Researcher: A tryptophan flanked by two aspartates marks this site on a cupin domain protein from Planctomycetia. The target sequence is: MAEQGHRIETLTFKPNGRVPNSRFPVLIHRAGVTAPPGVEMADAIEETFRRHDWLNNWRELGVYDYYHFHSTTHEVLGMARGSITLQLGGEGGTVVTLAPGDVVVLPAGTSHTRLDNSPDSHMVGGYPEGRDWDLIRDEKVTEAESRAAIKLIGSLPIPARDPVTGLPMTLWRDAPRTYGIQF

The starting design is a 69-residue minibinder: MLTDDELLLMLIVASSPGASKIKNFDDFVAYVKKEKPYFFPNDDFTEEELREMYDYLKARGAFKPKPRH

The predicted pose of the binder on its target:
Amino acid sequence: MAEQGHRIETLTFKPNGRVPNSRFPVLIHRAGVTAPPGVEMADAIEETFRRHDWLNNWRELGVYDYYHFHSTTHEVLGMARGSITLQLGGEGGTVVTLAPGDVVVLPAGTSHTRLDNSPDSHMVGGYPEGRDWDLIRDEKVTEAESRAAIKLIGSLPIPARDPVTGLPMTLWRDAPRTYGIQF
Amino acid sequence: MLTDDELLLMLIVASSPGASKIKNFDDFVAYVKKEKPYFFPNDDFTEEELREMYDYLKARGAFKPKPRH
């Protein structure tokens, strides 16, 4: 058993017009899940998420190929097979490519889109406490909807456990209040 | 007219997969009660406001299964 913390890449995105993003960093666990021998990676990822109360899971090729965000919940994405390339933070944001075992934790409000994928791309998703999700498209959101979404995002609880490690979300709890949108 | 919170609630219902399980007003009230403590902690919707929102959403097909794209 390793005593060292799991290495977690972080990305923080400021508000971009009507796109809120979040003061919480996006967390990327590179090779965060390892499937035991004889266990499919998708099953290992889903079990890991469920053990840590990230539920209402799905399995799909990937996320939608247009910029969108969720206001009702945070989200976790796990790469099970193939590869996928995402843009995070909206237009002008950061491009990341995921390989099997990689996990991305998306704070509510974080704009994301699929840019490309291998033919065998397969992802597992989840939400804290199995929260239902909404779908807000960057290009369609109005100013009024954006203001309300910002208020809603700011009221969401910080999940009790990281979907990969099961440990407290200290990188979110310690995030500076002055980053991005004031809640 | 519509408050920002009412606008967002309607956007949420229009896009959320779970909203397709709302079959009647009582289901809608239960849905809002489940989501309200997170989303609208400082706002109380009256039964009349909830009925108006429900009727508006039902007339627009918001409780039908959501398209994939």
């Amino acid at each position: 058993m390793a005593e060292q913390g799991h290495r977690i890449e972080t990305l923080t995105f400021k508000p971009n017009g009507r796109v809120p993003n979040s003061r919480f960093p996006v967390l990327i666990h590179r090779a965060g899940v390892t499937a035991p021998p004889g266990v499919e990676m998708a099953d290992a990822i889903e079990e890991t998420f469920r053990r840590h109360d990230w539920l209402n899971n799905w399995r799909e090729l990937g996320v939608y190929d247009y910029y969108h965000f969720h206001s009702t919940t945070h989200e976790v994405l796990g790469m099970a097979r193939g590869s996928i390339t995402l843009q995070l933070g909206g237009e002008g944001g950061t491009v990341v490519t995921l390989a099997p075992g990689d996990v991305v934790v998306l704070p509510a409000g974080t704009s994301h889109t699929r840019l490309d994928n291998s033919p065998d791309s397969h992802m597992v998703g989840g939400y804290p406490e199995g929260r239902d999700w909404d779908l807000i498209r960057d290009e369609k959101v109005t100013e009024a909807e954006s203001r309300a979404a910002i208020k809603l995002i700011g009221s969401l609880p910080i999940p009790a456990r990281d979907p990969v490690t099961g440990l407290p979300m200290t990188l979110w709890r310690d995030a500076p209040r002055t980053y991005g949108i004031q809640f | 007219m519509l408050t920002d919170d009412e606008l967002l609630l309607m956007l949420i219902v229009a896009s959320s997969p779970g909203a397709s399980k709302i079959k009647n007003f009582d289901d809608f009230v239960a849905y809002v009660k489940k989501e309200k403590p997170y989303f609208f902690p400082n706002d109380d919707f009256t039964e009349e406001e909830l009925r108006e929102m429900y009727d508006y959403l039902k007339a627009r097909g918001a409780f039908k299964p959501k398209p994939r794209h």

How do they meet?

Modeller: All structures and binding outcomes here are computational estimates, and none has been measured. In the binder's first helix, L8, L11 and I12 lie against target residues including I136, A148 and L152. Binder P17 rests on that tryptophan, W133, while E35, Y38 and F39 of the third helix gather around target R131. Each candidate is built on the best design so far, called the template, and compared with it.

Researcher: What does D5N+L11I+P17K do?

Modeller: Predicted affinity decreases. In the template, D5 forms a salt bridge with target K151, L11 touches target I136 and E145, and P17 meets the tryptophan. The candidate has no reliable pose, so the loss cannot be traced to any one substitution.

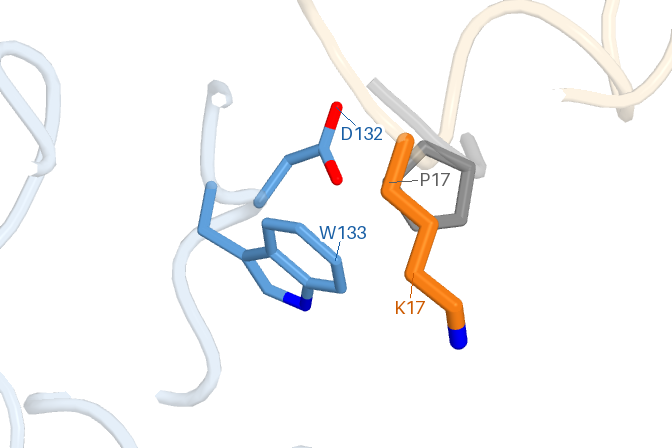
P17K beside target D132 and W133, with the old side chain gray, the new one orange and target residues blue. The close-ups each come from a single predicted structure, whose polar contacts are dashed; the text goes by what most predictions agree on, which may be fewer bonds.

Researcher: And L7V, in the first helix?

Modeller: It scores about level with the template, which stays. Leucine grazes target A144, whereas the shorter valine settles against target E145, with no evident benefit.

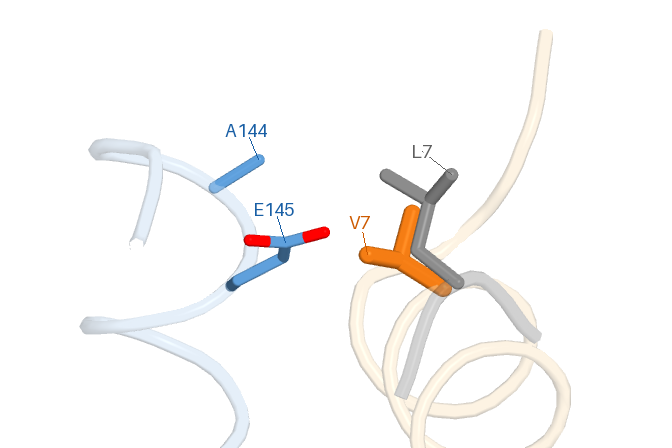
L7V with target A144 and E145.

Researcher: What about its neighbour, with L8Y?

Modeller: The modelled interface improves, and this becomes the template. Leucine lies against target A148, A149 and L152. Tyrosine keeps both alanines, gives up L152, reaches target I136 and E145, and hydrogen-bonds to target S71. The larger ring and its polar tip probably make fuller use of the space.

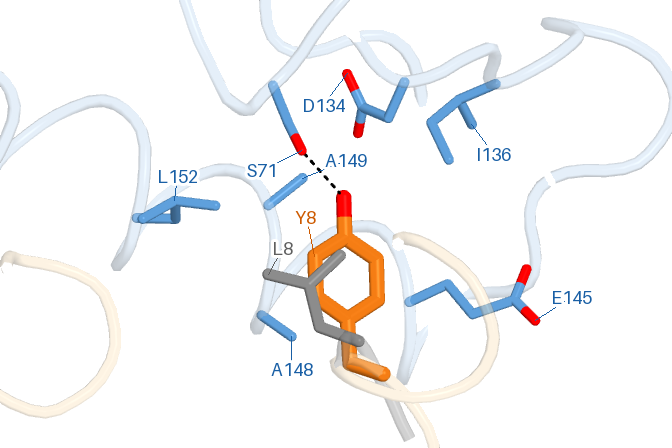
L8Y among target S71, I136, E145, A148, A149 and L152.

Researcher: How does D4H+L11V+R68V fare?

Modeller: It scores far below the template and cannot be placed with confidence. Beforehand, binder D4 and R68 only brush target A144 and Y64, respectively, while L11 sits against target I136 and E145. Shortening that leucine is a plausible cause, but it is not isolated here.

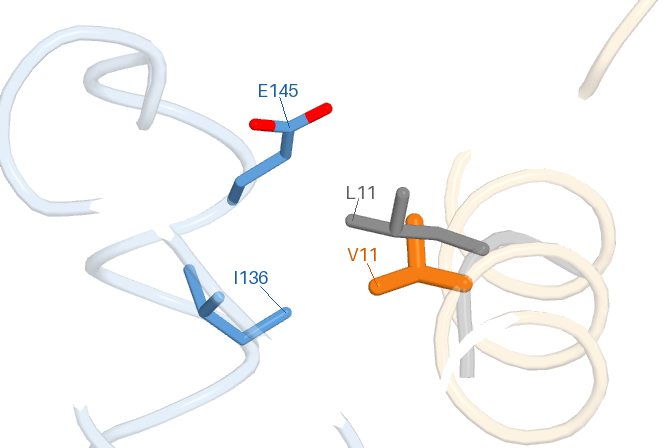
L11V laid onto the earlier design's pose, with target I136 and E145.

Researcher: What happens with Y38I, in the third helix?

Modeller: It is predicted to weaken binding greatly. In this template, the tyrosine leans on target S155 and P157, and its backbone hydrogen-bonds to S155. Isoleucine yields no dependable pose. A branched aliphatic side chain may be a poor substitute for tyrosine's flat, hydroxyl-bearing ring.

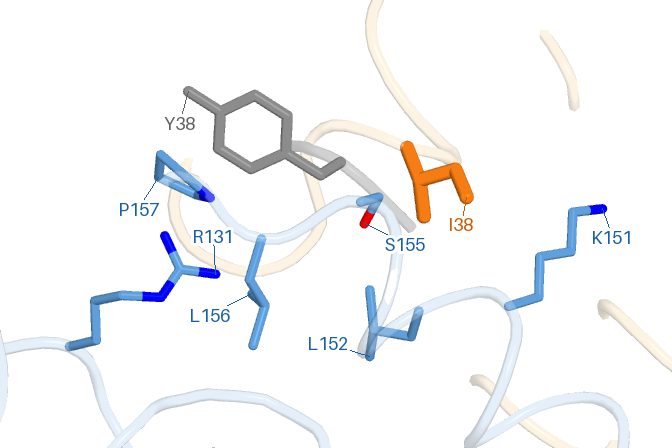
Y38I with nearby target residues, including R131, S155 and P157.

Researcher: And Y8L+L11F+M53L?

Modeller: Predicted affinity increases sharply, and all three substitutions enter the template. The pose shifts. F11 retains the old leucine's contacts with target I136 and E145 and adds A148, A149 and L152. The restored L8 loses the hydrogen bond to target S71 and lies along A148, K151 and L152. Binder I12 trades target D134 for L152, binder S15 now bonds to target L135 backbone to backbone, and binder D5 loses its salt bridge.

Phenylalanine seems to take over the largely nonpolar patch that Y8 covered. Position 53, in the fourth helix, has no lasting target contact either way, though it could affect the binder's own packing. No substitution can take sole credit.

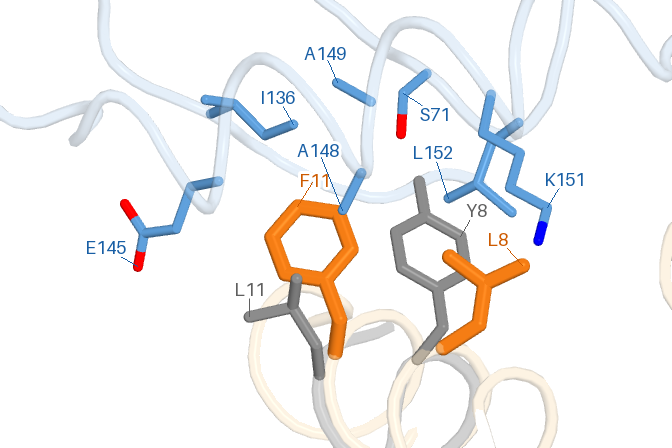
Y8L+L11F with the old binder laid onto the new pose, showing target S71, I136, E145, A148, A149, K151 and L152.

Researcher: What comes of S16W+F39N+H69D?

Modeller: The modelled interface deteriorates badly. In the third helix, F39 nestles among target T72, L152, S155 and L156. Asparagine keeps L152 and hydrogen-bonds to S155, but loses the others. Binder loop position 16 moves from target D134 to D132, and the terminal residue leaves target Y64. New salt bridges from binder K21 and K34 to target D132 do not rescue the candidate. Lost nonpolar packing at 39 may contribute.

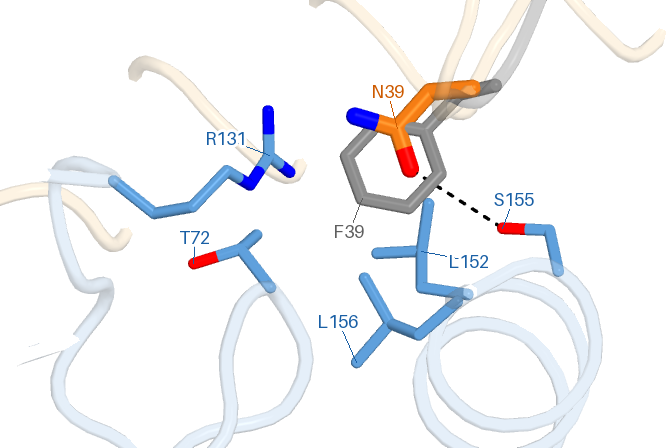
F39N among target T72, R131, L152, S155 and L156.

Researcher: How about E35Y+F39E+R68M?

Modeller: Predicted affinity decreases steeply, and no trustworthy pose emerges. E35Y removes the charge that pairs with target R131, while F39E puts a carboxylate where a ring met target L152 and L156. Burying a charge beside leucines is usually costly, so either change could matter. R68 has only a faint contact with target Y64 to lose.

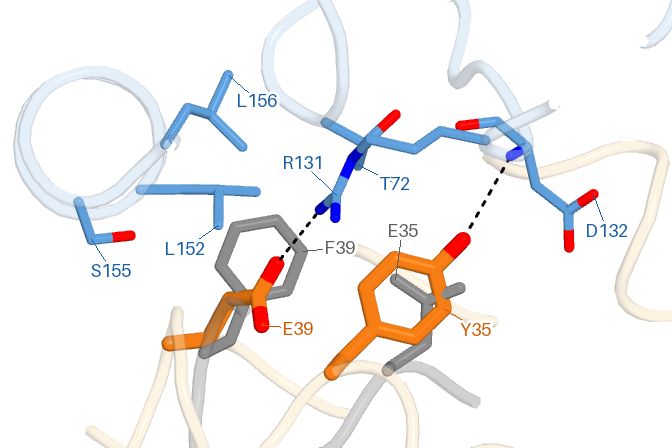
E35Y+F39E with target T72, R131, D132, L152, S155 and L156.

Researcher: What is the result of S15D+P17G+Y31F?

Modeller: This candidate scores far below the template. The pose shifts, and position 15 loses its backbone hydrogen bond to target L135. P17, in the second helix, covers target W133, D134 and L135, whereas glycine offers just a backbone hydrogen bond to W133. Position 31 loses a slight touch on target D132, and binder F11 leaves target I136. The fit along the target loop appears disturbed, though the causes cannot be separated.

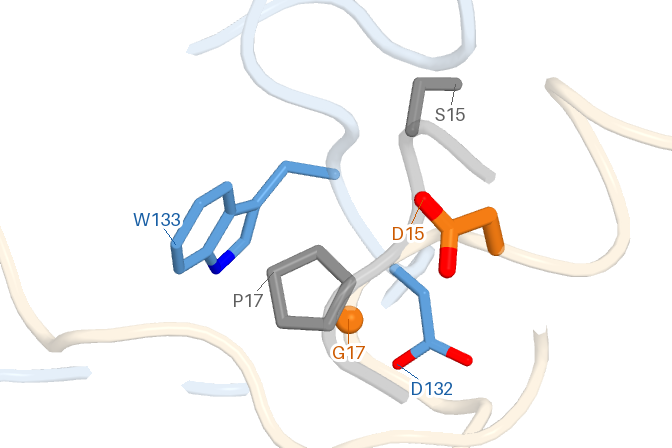
S15D+P17G with the old binder laid onto the new pose, beside target D132 and W133.

Researcher: And G18I, in the second helix?

Modeller: Predicted affinity is essentially unchanged, so glycine stays. Isoleucine makes fuller contact with target D132. That aspartate also gains a salt bridge with binder K34 but sits near the like charge of binder E35, so the effects may cancel.

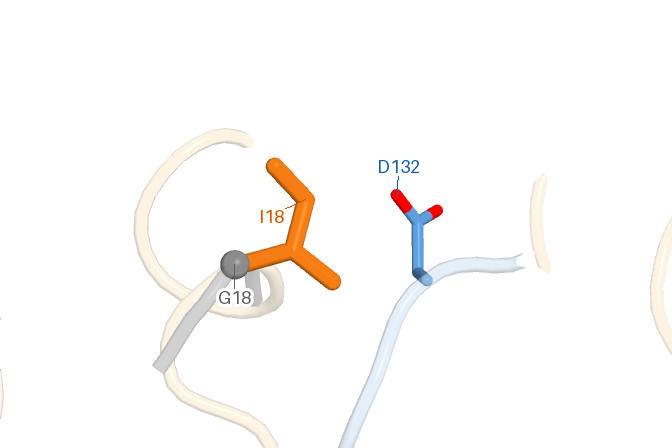
G18I beside target D132.

Researcher: What does Y38F do?

Modeller: It is predicted to weaken binding substantially. Both rings lie against target R131 and P157, but phenylalanine lacks the hydroxyl, and the hydrogen bond to target E129 in this template disappears. That suggests the hydroxyl matters here. Isoleucine lacks it too, although the template for Y38I shows no E129 bond, so that bond may not be the whole explanation.

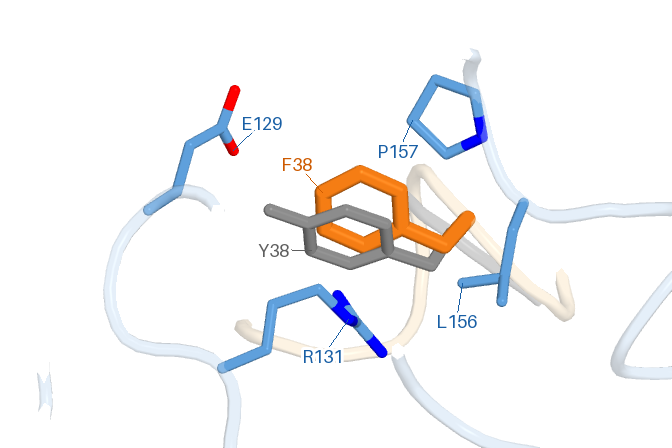
Y38F with target E129, R131, L156 and P157.

Researcher: And N42D, in the loop after the third helix?

Modeller: The modelled interface holds steady, and the template is kept. Neither residue contacts the target consistently, which may be why the added charge makes little difference.

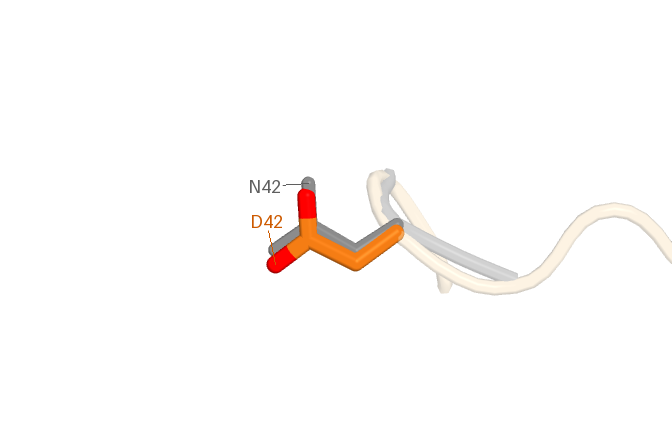
N42D, with no target residue close enough to be drawn.

Researcher: Where does P17F+K34F+R68N land?

Modeller: It scores far below the template. F17 touches target W133 and bonds to its backbone, but loses proline's contacts with target D134 and L135. Binder positions 34 and 68 only skim the target before and after. Proline's compact, rigid ring may suit this loop better, although it is never replaced on its own.

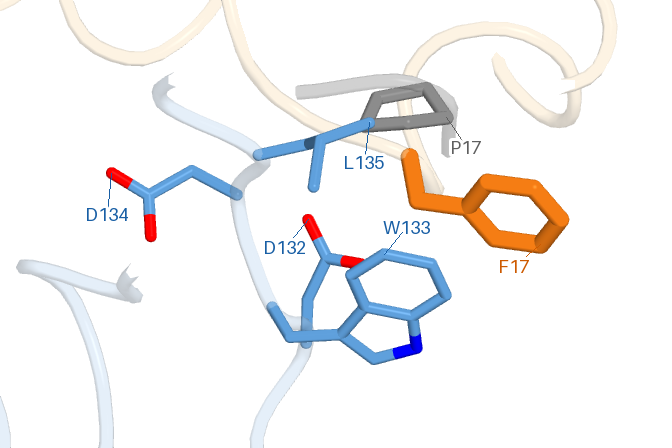
P17F beside target D132, W133, D134 and L135.

Researcher: What about A19S, in the second helix?

Modeller: It scores much the same and is not carried forward. Alanine has no stable target contact, and serine only just reaches target D132.

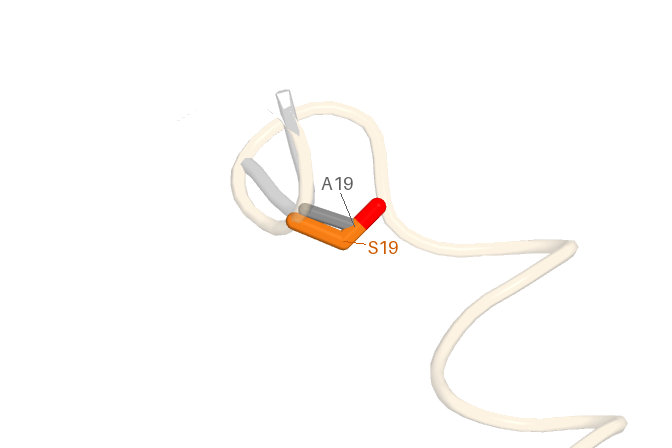
A19S, with no target residue drawn.

Researcher: And L8E+K34Y+Y38F?

Modeller: The modelled interface deteriorates severely, leaving no credible pose. L8E puts a charge where leucine meets target A148, K151 and L152, and K34Y alters a marginal contact with target G130. Y38F removes the hydroxyl and is already very costly alone, so the part played by the other two is unclear.

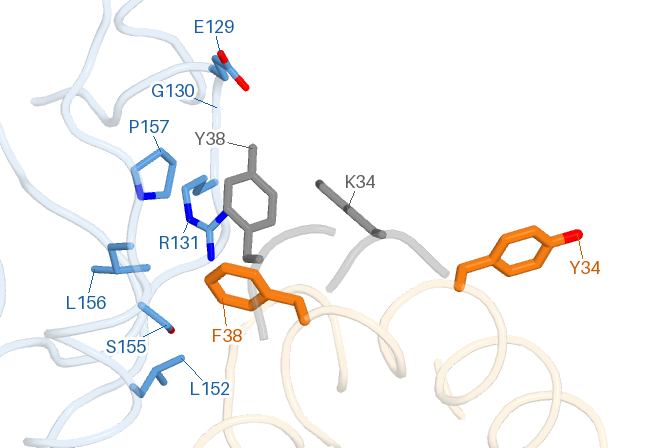
K34Y+Y38F with nearby target residues, including E129, G130, R131 and P157.

Researcher: Which design is best overall?

Modeller: The one produced by Y8L+L11F+M53L: MLTDDELLLMFIVASSPGASKIKNFDDFVAYVKKEKPYFFPNDDFTEEELRELYDYLKARGAFKPKPRH

Because position 8 returns to leucine, it differs from the start only by L11F+M53L. It scores far above the start, and its interface is predicted with confidence.

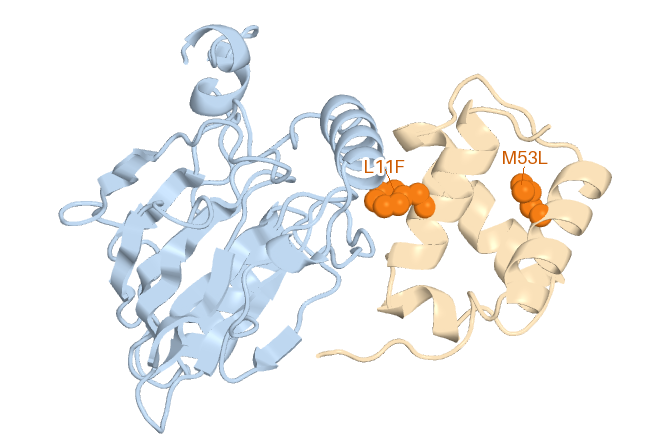
The final complex, with the target pale blue, the binder pale orange and side chains that differ from the start as orange spheres.

Researcher: So what does this target want from a binder?

Modeller: The predictions favor a nonpolar face on the binder's first helix, with L8 and I12 flanking an aromatic F11 that spans target I136 to L152. Along the target loop from W133 to L135, they favor compact residues: binder S15 with its backbone hydrogen bond, S16 and P17. In the third helix, they favor an acidic E35 opposite target R131, a tyrosine at 38 to reach target E129, and a nonpolar ring at 39 against target L152 and L156.

The clearest thing to avoid is replacing Y38, since both single substitutions there sharply lower predicted affinity. Evidence from combined substitutions, which is less certain, also argues against charge at binder position 8, smaller or beta-branched residues at 11, replacing P17, and polar residues at 39. Extra contacts with target D132 bring no predicted gain.